# Fitting a helical minibinder to a putative addiction module antidote protein

A phenylalanine stands in a loop near the target's N terminus, just ahead of a helical stretch rich in acidic residues. The target is a putative addiction module antidote protein from Pseudomonadota, possibly just one domain of it, and the binder is a 77-residue minibinder.

Target sequence: MVKISELKRFDMADHLDSEEAIADYLSMILEEDDPEAFIQALGTVARARSMKEIAEKTGLNRESLYKALSGDSSPRYETIAKVVGALGLKIAIVPQTVH

Starting binder: DEIDFDELMKLFEQYDKDGKFTDLFRSFREHFESVRRLAEGPDREKAERWYKRTEKVIFKMALKKLEEELEEEKKKQ

The two are predicted to dock like this:
């Protein structure tokens, strides 16, 4: 078996250095119709900002937050909304264009 | 429909002042190729799906930035 950990790691968190980049990243992931991907993206953003700060604002400890945002769980929307709010963001619903 | 990655990289050399998107694309591509070559089984398929999606998102972010830079230059006339 090949160990991926021995390769140069790519971490999107290293490239999310503005609120605009974070919002763009999350919004574009939402367009992909893949809820697991969005949950993982929230985890990436939380690491880029401060997992400690996000945990404090959501009322979750860091370990619970890591598990909730791993993409292997199905967190409630309430949890998702708390994380998004802790990041200083909000989710807007817009109509789809039908043609 | 699809934007040629090589063409996009050429455009970014003009407008990517910090080189951040160029470095992001290069680092991502190197890692993705290594994972694709070395990963096995179901974890490879999951990883490939995640990386393809991430590449698309990075591409869209880069295009948005390029469009903003072009608009900014037009307004500085």
């Amino acid at each position: 078996m090949v160990k991926i950990s021995e390769l140069k790691r790519f971490d999107m968190a290293d490239h999310l250095d503005s609120e605009e980049a974070i919002a763009d990243y999350l919004s574009m992931i939402l367009e992909e119709d893949d809820p697991e991907a969005f949950i993982q993206a929230l985890g990436t953003v939380a690491r880029a900002r401060s997992m400690k700060e996000i945990a404090e604002k959501t009322g979750l400890n860091r370990e619970s937050l890591y598990k909730a945002l791993s993409g292997d769980s199905s967190p409630r929307y309430e949890t998702i909304a708390k994380v998004v709010g802790a990041l200083g963001l909000k989710i807007a619903i817009v109509p789809q264009t039908v043609h | 429909d699809e934007i040629d990655f090589d063409e996009l990289m050429k455009l970014f050399e003009q407008y990517d002042k910090d080189g951040k998107f160029t470095d992001l694309f290069r680092s991502f591509r190197e890692h993705f190729e290594s994972v694709r070559r070395l990963a096995e089984g179901p974890d490879r398929e999951k990883a490939e799906r995640w990386y393809k999606r991430t590449e698309k998102v990075i591409f869209k972010m880069a295009l948005k930035k390029l469009e903003e830079e072009l608009e900014e230059e037009k307004k500085k006339q």

All structures and binding effects here are model predictions, so experiments might show something different. Every edit is made in the binder and judged against the reference, the best design so far.

## 1. S27D

Ser27 sits in binder helix 2, with no contacts to assign because the starting binder cannot be placed reliably. Predicted affinity after S27D is greatly improved, and this becomes the reference.

Asp27 rests against target Phe10 and His15 and hydrogen-bonds to His15. That bond probably helps fix the helix in place, despite the like charge of target Asp14 nearby.

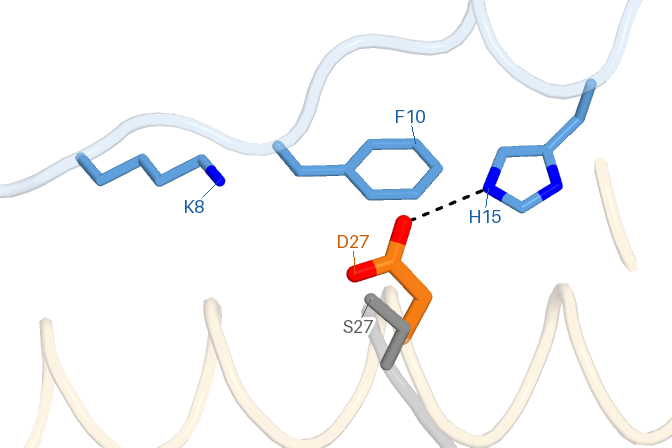
S27D beside target Lys8, Phe10 and His15, with the old side chain gray, the new one orange and target residues blue. Dashes in these pictures mark polar contacts in a single prediction; some don't hold up in repeat predictions, and the text doesn't count them.

## 2. D27P/R53M

Binder Asp27 holds target His15, while Arg53 in helix 3 touches target Glu32 and Ala37 and forms a salt bridge with Asp34. The computed verdict on D27P/R53M is a large loss.

No dependable binding mode remains. Proline removes the hydrogen-bonding side chain and can distort a helix, making it a plausible culprit, though Arg53's charge disappears too.

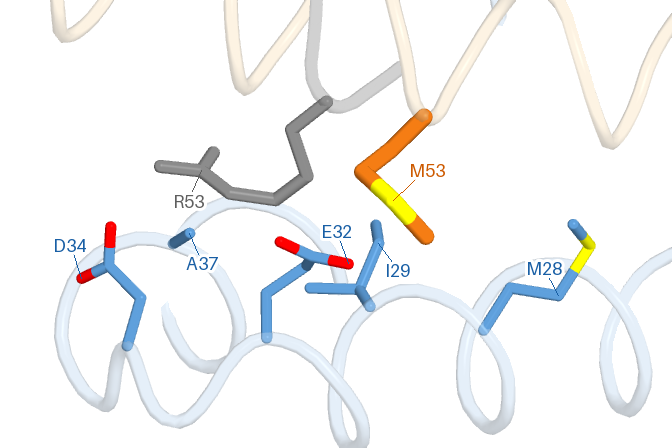
R53M near target Glu32, Asp34 and Ala37.

## 3. A39E/K56R

Ala39, in a binder loop, touches target Ile4, and Lys56 pairs with target Glu32. The binder bearing A39E/K56R is predicted to stick better than the reference and replaces it.

Glu39 lies against target Met1, and Arg56 keeps the salt bridge. Binder Leu38 gains contact with target Lys3 and Ile4, and the backbone hydrogen bond to target Val2 passes from Leu38 to Arg37. A better-seated loop may explain the gain, but neither edit is tested alone.

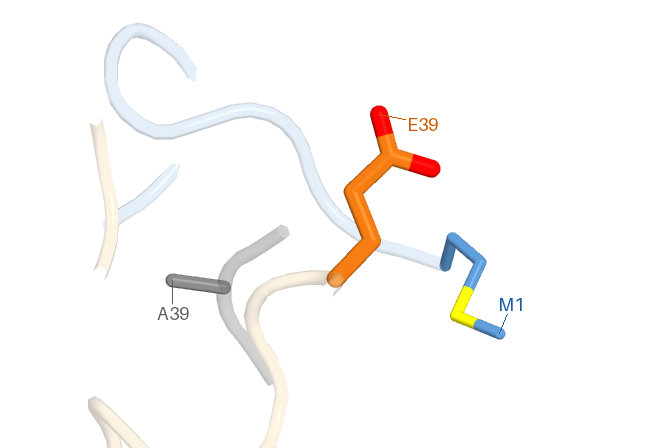
A39E beside target Met1, with the old binder laid onto the new pose.

## 4. W50I/M61W

Binder Trp50 covers target Arg9 and Phe10, while Met61 nestles among target Met12, Ala21, Asp24, Tyr25 and Met28. Following W50I/M61W, the binder is expected to bind more weakly.

Ile50 only grazes target Gln40. Trp61 adds contact with target Leu16 and a hydrogen bond to Ala21's backbone, yet binder Lys60 leaves target Met28. Uncovering Phe10 or crowding the pocket around position 61 could outweigh the additions.

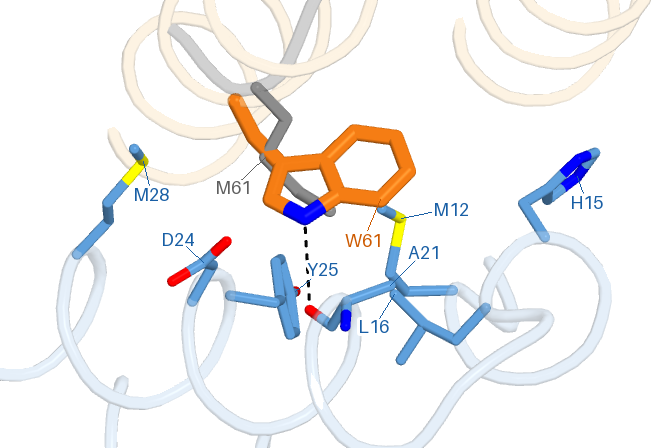
M61W among target Met12, Leu16, Ala21, Asp24, Tyr25 and Met28.

## 5. S34N/D43E/Y51V/L70I

Binder Ser34 brushes target Leu7, Asp43 touches target Ile4, and Leu70 has no lasting partner. Tyr51 leans on target Phe10 and hydrogen-bonds to its backbone. The modelled outcome for engagement is a loss.

Asn34 meets Leu7, Glu43 stays on Ile4, and Ile70 remains free. Val51 loses the target altogether, making it the likeliest cause: valine has neither tyrosine's reach nor its hydroxyl.

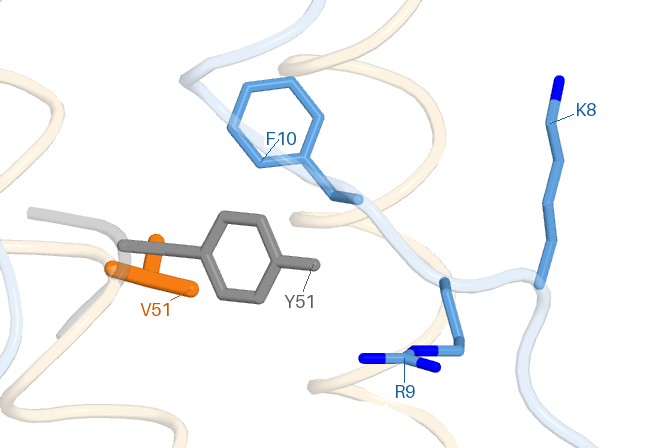
Y51V near target Lys8, Arg9 and Phe10.

## 6. H31F/L38M

Binder His31 lies against target Arg9 and Phe10, and Leu38 against target Val2, Lys3, Ile4 and Leu7. Predicted affinity after H31F/L38M is sharply reduced.

Phe31 trades Arg9 for Leu7, Met38 lets go of Lys3, and binder Tyr51 loses its hold on Phe10. The larger ring at 31 may disturb its neighbors, although the edits cannot be separated here.

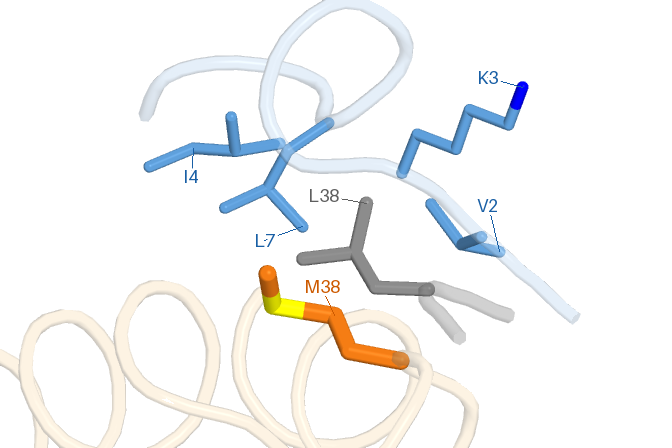
L38M beside target Val2, Lys3, Ile4 and Leu7.

## 7. F12L/S34N

Phe12 in binder helix 1 makes no steady contact, and Ser34 only skims target Leu7. The computed verdict on F12L/S34N is a gain, giving a new reference.

The longer Asn34 settles against Leu7, while Leu12 stays off the interface. Either that closer fit or a change within the binder could help. Asn34 also appears in design 5, where other edits may mask a benefit.

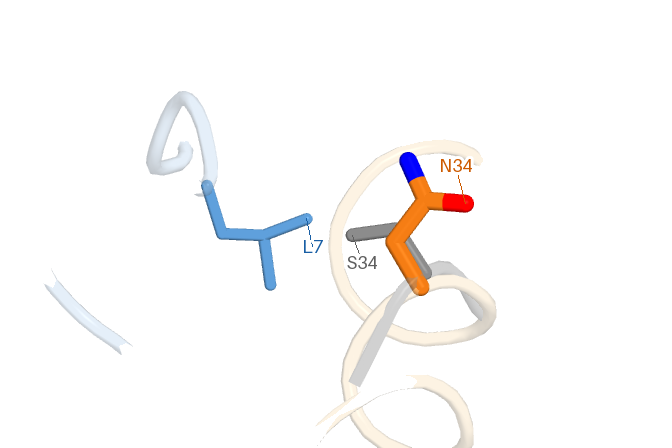
S34N next to target Leu7.

## 8. F28V/E39N/M61F/E68D

Binder Phe28 touches target Phe10, Glu39 touches target Met1, Met61 fills its pocket by target Tyr25, and Glu68 sits near the like-charged target Glu20. The binder bearing these edits is predicted to stick far worse than the reference.

The model can no longer place it with confidence. Less cover for Phe10 and a rigid ring replacing flexible methionine are both plausible causes, as with the similar pairing in design 4.

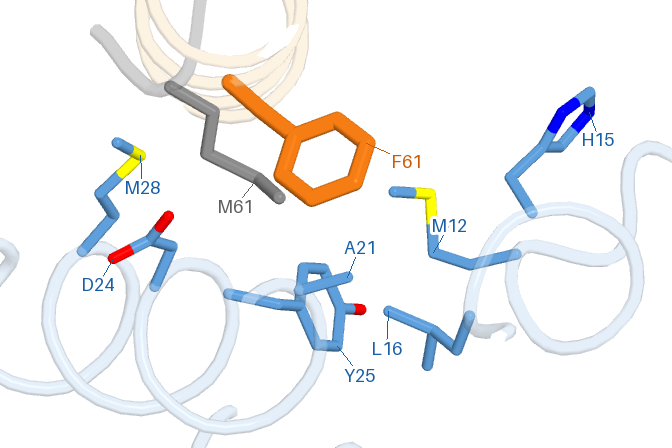
M61F among target Met12, Ala21, Asp24, Tyr25 and Met28.

## 9. L38W/K60R

Binder Leu38 contacts target Lys3, Ile4 and Leu7. Lys60 lies along target Met28 and bridges to Glu31 and Glu32. Following L38W/K60R, predicted binding is much weaker.

Trp38 drops Lys3, Arg60 drops Glu32, and binder Arg37 loses its backbone bond to target Val2. Tryptophan may be too bulky for the loop, and arginine evidently does not reproduce lysine's pairing here.

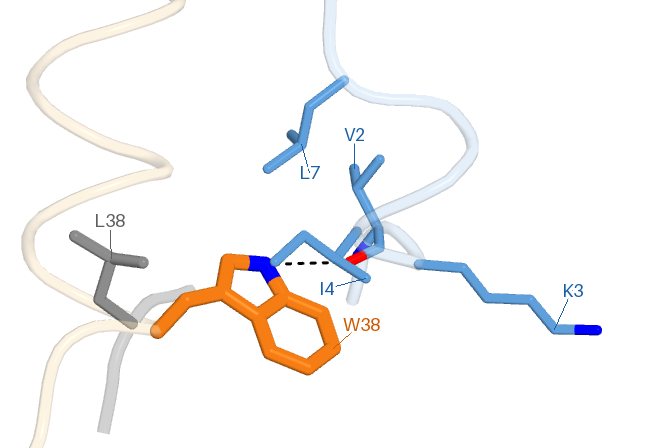
L38W beside target Val2, Lys3, Ile4 and Leu7.

## 10. D23A/L38A/R53L/T54H

Binder Asp23 grazes target His15, and Leu38 touches target Lys3, Ile4 and Leu7. Arg53 meets target Glu32, Ala37 and Asp34, while Thr54 touches target Phe10. The modelled outcome for engagement is an improvement, and all four edits enter the reference.

His54 rests on target Tyr25 and hydrogen-bonds to it. Leu53 touches Glu32 and Asp34 without the salt bridge, and Ala23 still only grazes His15. Ala38 keeps just Ile4, but binder Val35 and Arg44 now reach Ile4 too, and Glu39 takes over the backbone bond to target Val2. The Tyr25 bond and a less crowded loop may both contribute.

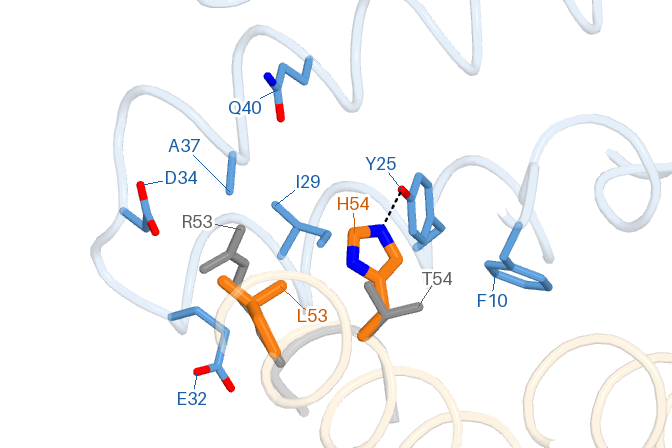
R53L/T54H near target Phe10, Tyr25, Glu32, Asp34 and Ala37.

## 11. K46E

Binder Lys46 makes only glancing contact with target Glu36. Predicted affinity after K46E is essentially unchanged, so the reference stays.

Glu46 has no steady partner. The position is probably too peripheral for a charge reversal to matter.

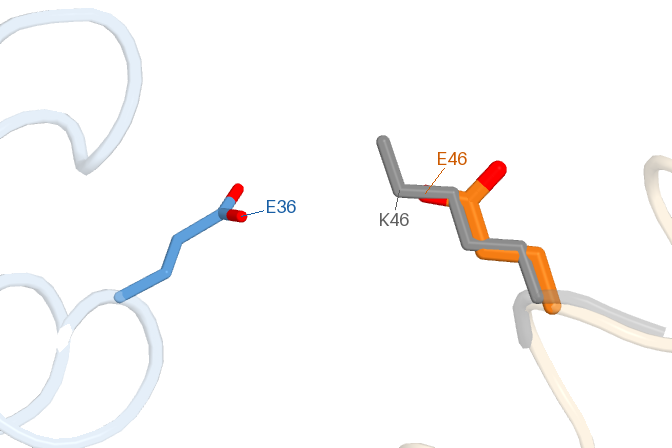
K46E near target Glu36.

## 12. D43E

Asp43 in binder helix 3 rests against target Ile4. The computed verdict on D43E is neutral, and the edit is not kept.

Glu43 makes the same contact, so the extra methylene seems to add little.

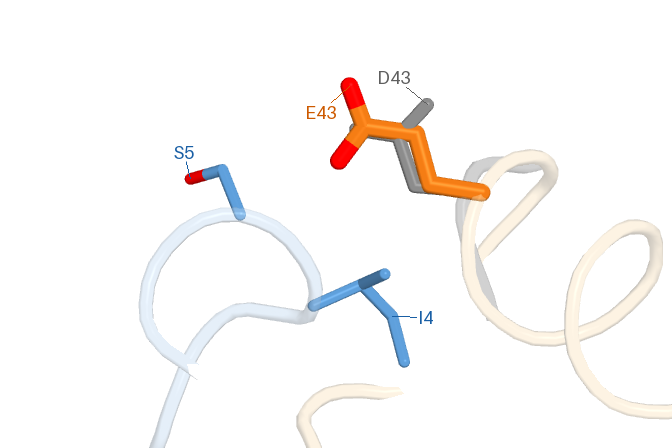
D43E beside target Ile4 and Ser5.

## 13. H31Y/H54F

Binder His31 touches target Arg9 and Phe10, and His54 hydrogen-bonds to target Tyr25. The binder bearing H31Y/H54F is predicted to stick far worse than the reference.

Tyr31 spreads across target Leu7 through Phe10. Phe54 touches Phe10 and Tyr25 but cannot make the hydrogen bond, and binder Trp50 leaves Phe10. The bigger rings seem to rearrange the site unfavorably.

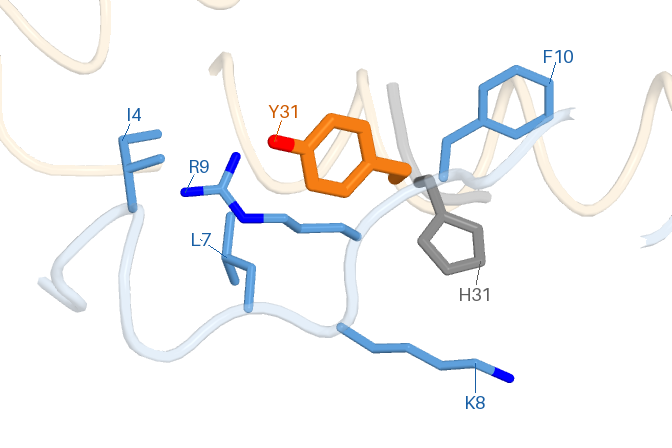
H31Y beside target Leu7, Lys8, Arg9 and Phe10.

## 14. D43E/R44K

Binder Asp43 and Arg44 both flank target Ile4. Following D43E/R44K, the binder is expected to bind about as strongly as before, and the reference stands.

Both replacements keep their charge and their contact with Ile4, which probably explains the tie.

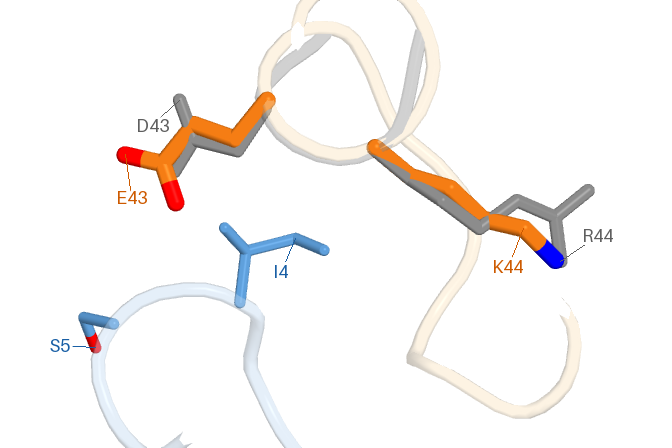
D43E/R44K beside target Ile4 and Ser5.

## 15. Y51K/K64R

Binder Tyr51 holds target Phe10 by packing and a backbone hydrogen bond, and Lys64 pairs with target Glu20 and Asp24. The modelled outcome for engagement is a large loss.

Lys51 finds no stable partner, and Arg64 keeps only Asp24. Binder Leu24 and Trp50 also leave Phe10, although His31 gains hydrogen bonds to the target backbone. As in design 5, removing the tyrosine may unsettle this cluster, but Arg64 could share the blame.

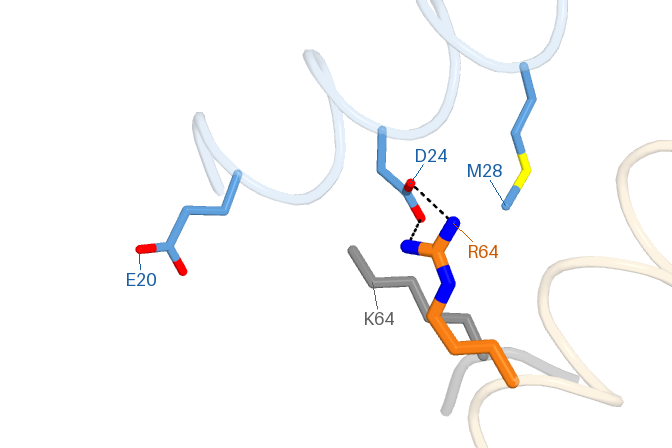
K64R near target Glu20, Asp24 and Met28.

## 16. H31Y

Binder His31, against target Arg9 and Phe10, is the only residue changed. Predicted affinity after H31Y is greatly reduced.

Tyr31 keeps the same partners, but binder Tyr51 loses its hydrogen bond to Phe10's backbone, and Trp50 loses one to target Gln40. This edit alone suffices for the drop. Together with designs 6 and 13, it suggests that a six-membered ring here pushes neighbors out of position.

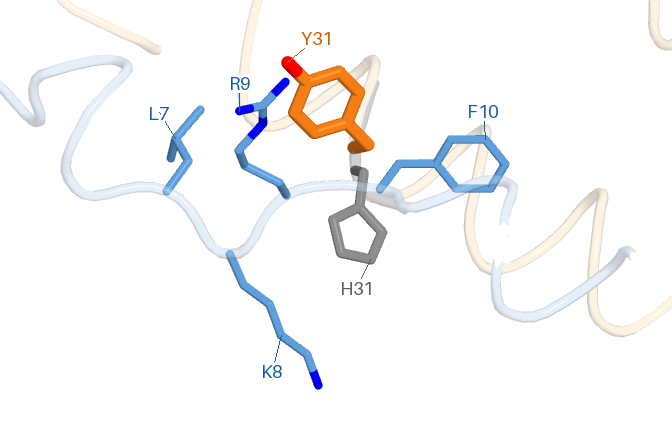
H31Y near target Lys8, Arg9 and Phe10.

## 17. L24Q/E39S/R56M/K60E

Binder Leu24 contacts target Phe10, Met12 and His15, and Glu39 holds target Met1 and Val2. Arg56 pairs with target Glu32, and Lys60 with Glu31 and Glu32. The computed verdict on these edits is a large loss.

The placement becomes unreliable. Likely reasons are a polar glutamine in a greasy patch, a lost positive charge at 56, and Glu60 facing acidic residues.

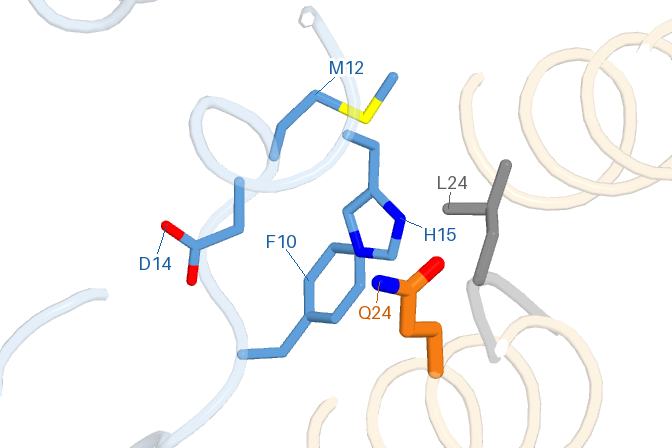
L24Q near target Phe10, Met12, Asp14 and His15.

## 18. K20T/F28M/V35S/V57I

Binder Lys20 pairs with target Asp17, Phe28 touches target Phe10, and Val35 touches target Ile4. Val57 sits against target Tyr25, Met28 and Ile29. The binder bearing these edits is predicted to stick far worse than the reference.

Thr20 loses the salt bridge, and Ser35 only brushes Ile4, which binder Asp43 and Arg44 also release. The new methionine keeps Phe10, and Ile57 adds target Glu32. Weaker anchoring at both ends of helix 2 is a reasonable explanation.

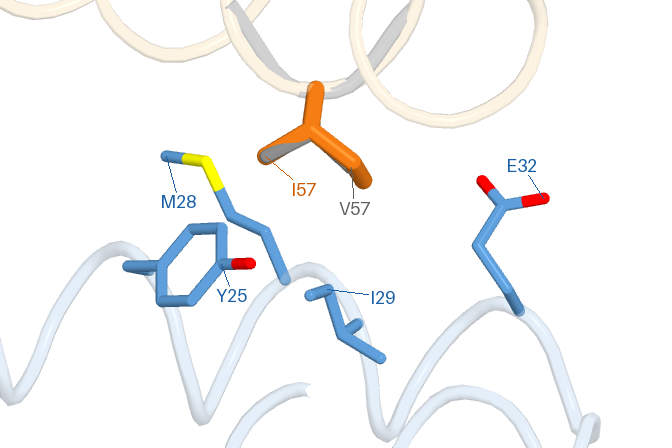
V57I among target Tyr25, Met28, Ile29 and Glu32.

## What the target wants from a binder

The best is design 10, carrying F12L/D23A/S27D/S34N/L38A/A39E/R53L/T54H/K56R. It has a confidently modelled interface and far better predicted binding than the start.

Final binder: DEIDFDELMKLLEQYDKDGKFTALFRDFREHFENVRRAEEGPDREKAERWYKLHERVIFKMALKKLEEELEEEKKKQ

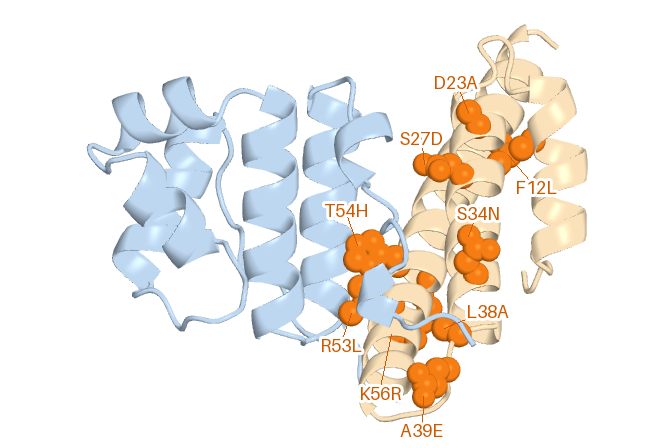
The final complex, with the target pale blue, the binder pale orange and side chains that differ from the start as orange spheres.

The predictions favor enclosing target Phe10 with binder Leu24, Phe28, Trp50, Tyr51 and Ile58, plus a compact histidine at 31. They also favor hydrogen bonds from binder Asp27 to target His15, Tyr51 to Phe10's backbone, and His54 to Tyr25.

Along the target's helical face, the preferred binder has nonpolar Val57 and flexible Met61 against Tyr25 and Met28, with positive side chains at 20, 56, 60 and 64 meeting the acidic residues. At the target's N terminus, it has Asn34 on Leu7 and small Val35 and Ala38 on Ile4. Positions 43, 44 and 46 tolerate the edits tried.

The clearest thing to avoid is tyrosine at 31. Proline at 27, bulk at 38 or 61, and removal of Tyr51 or those positive charges also look unfavorable, though these appear only alongside other edits.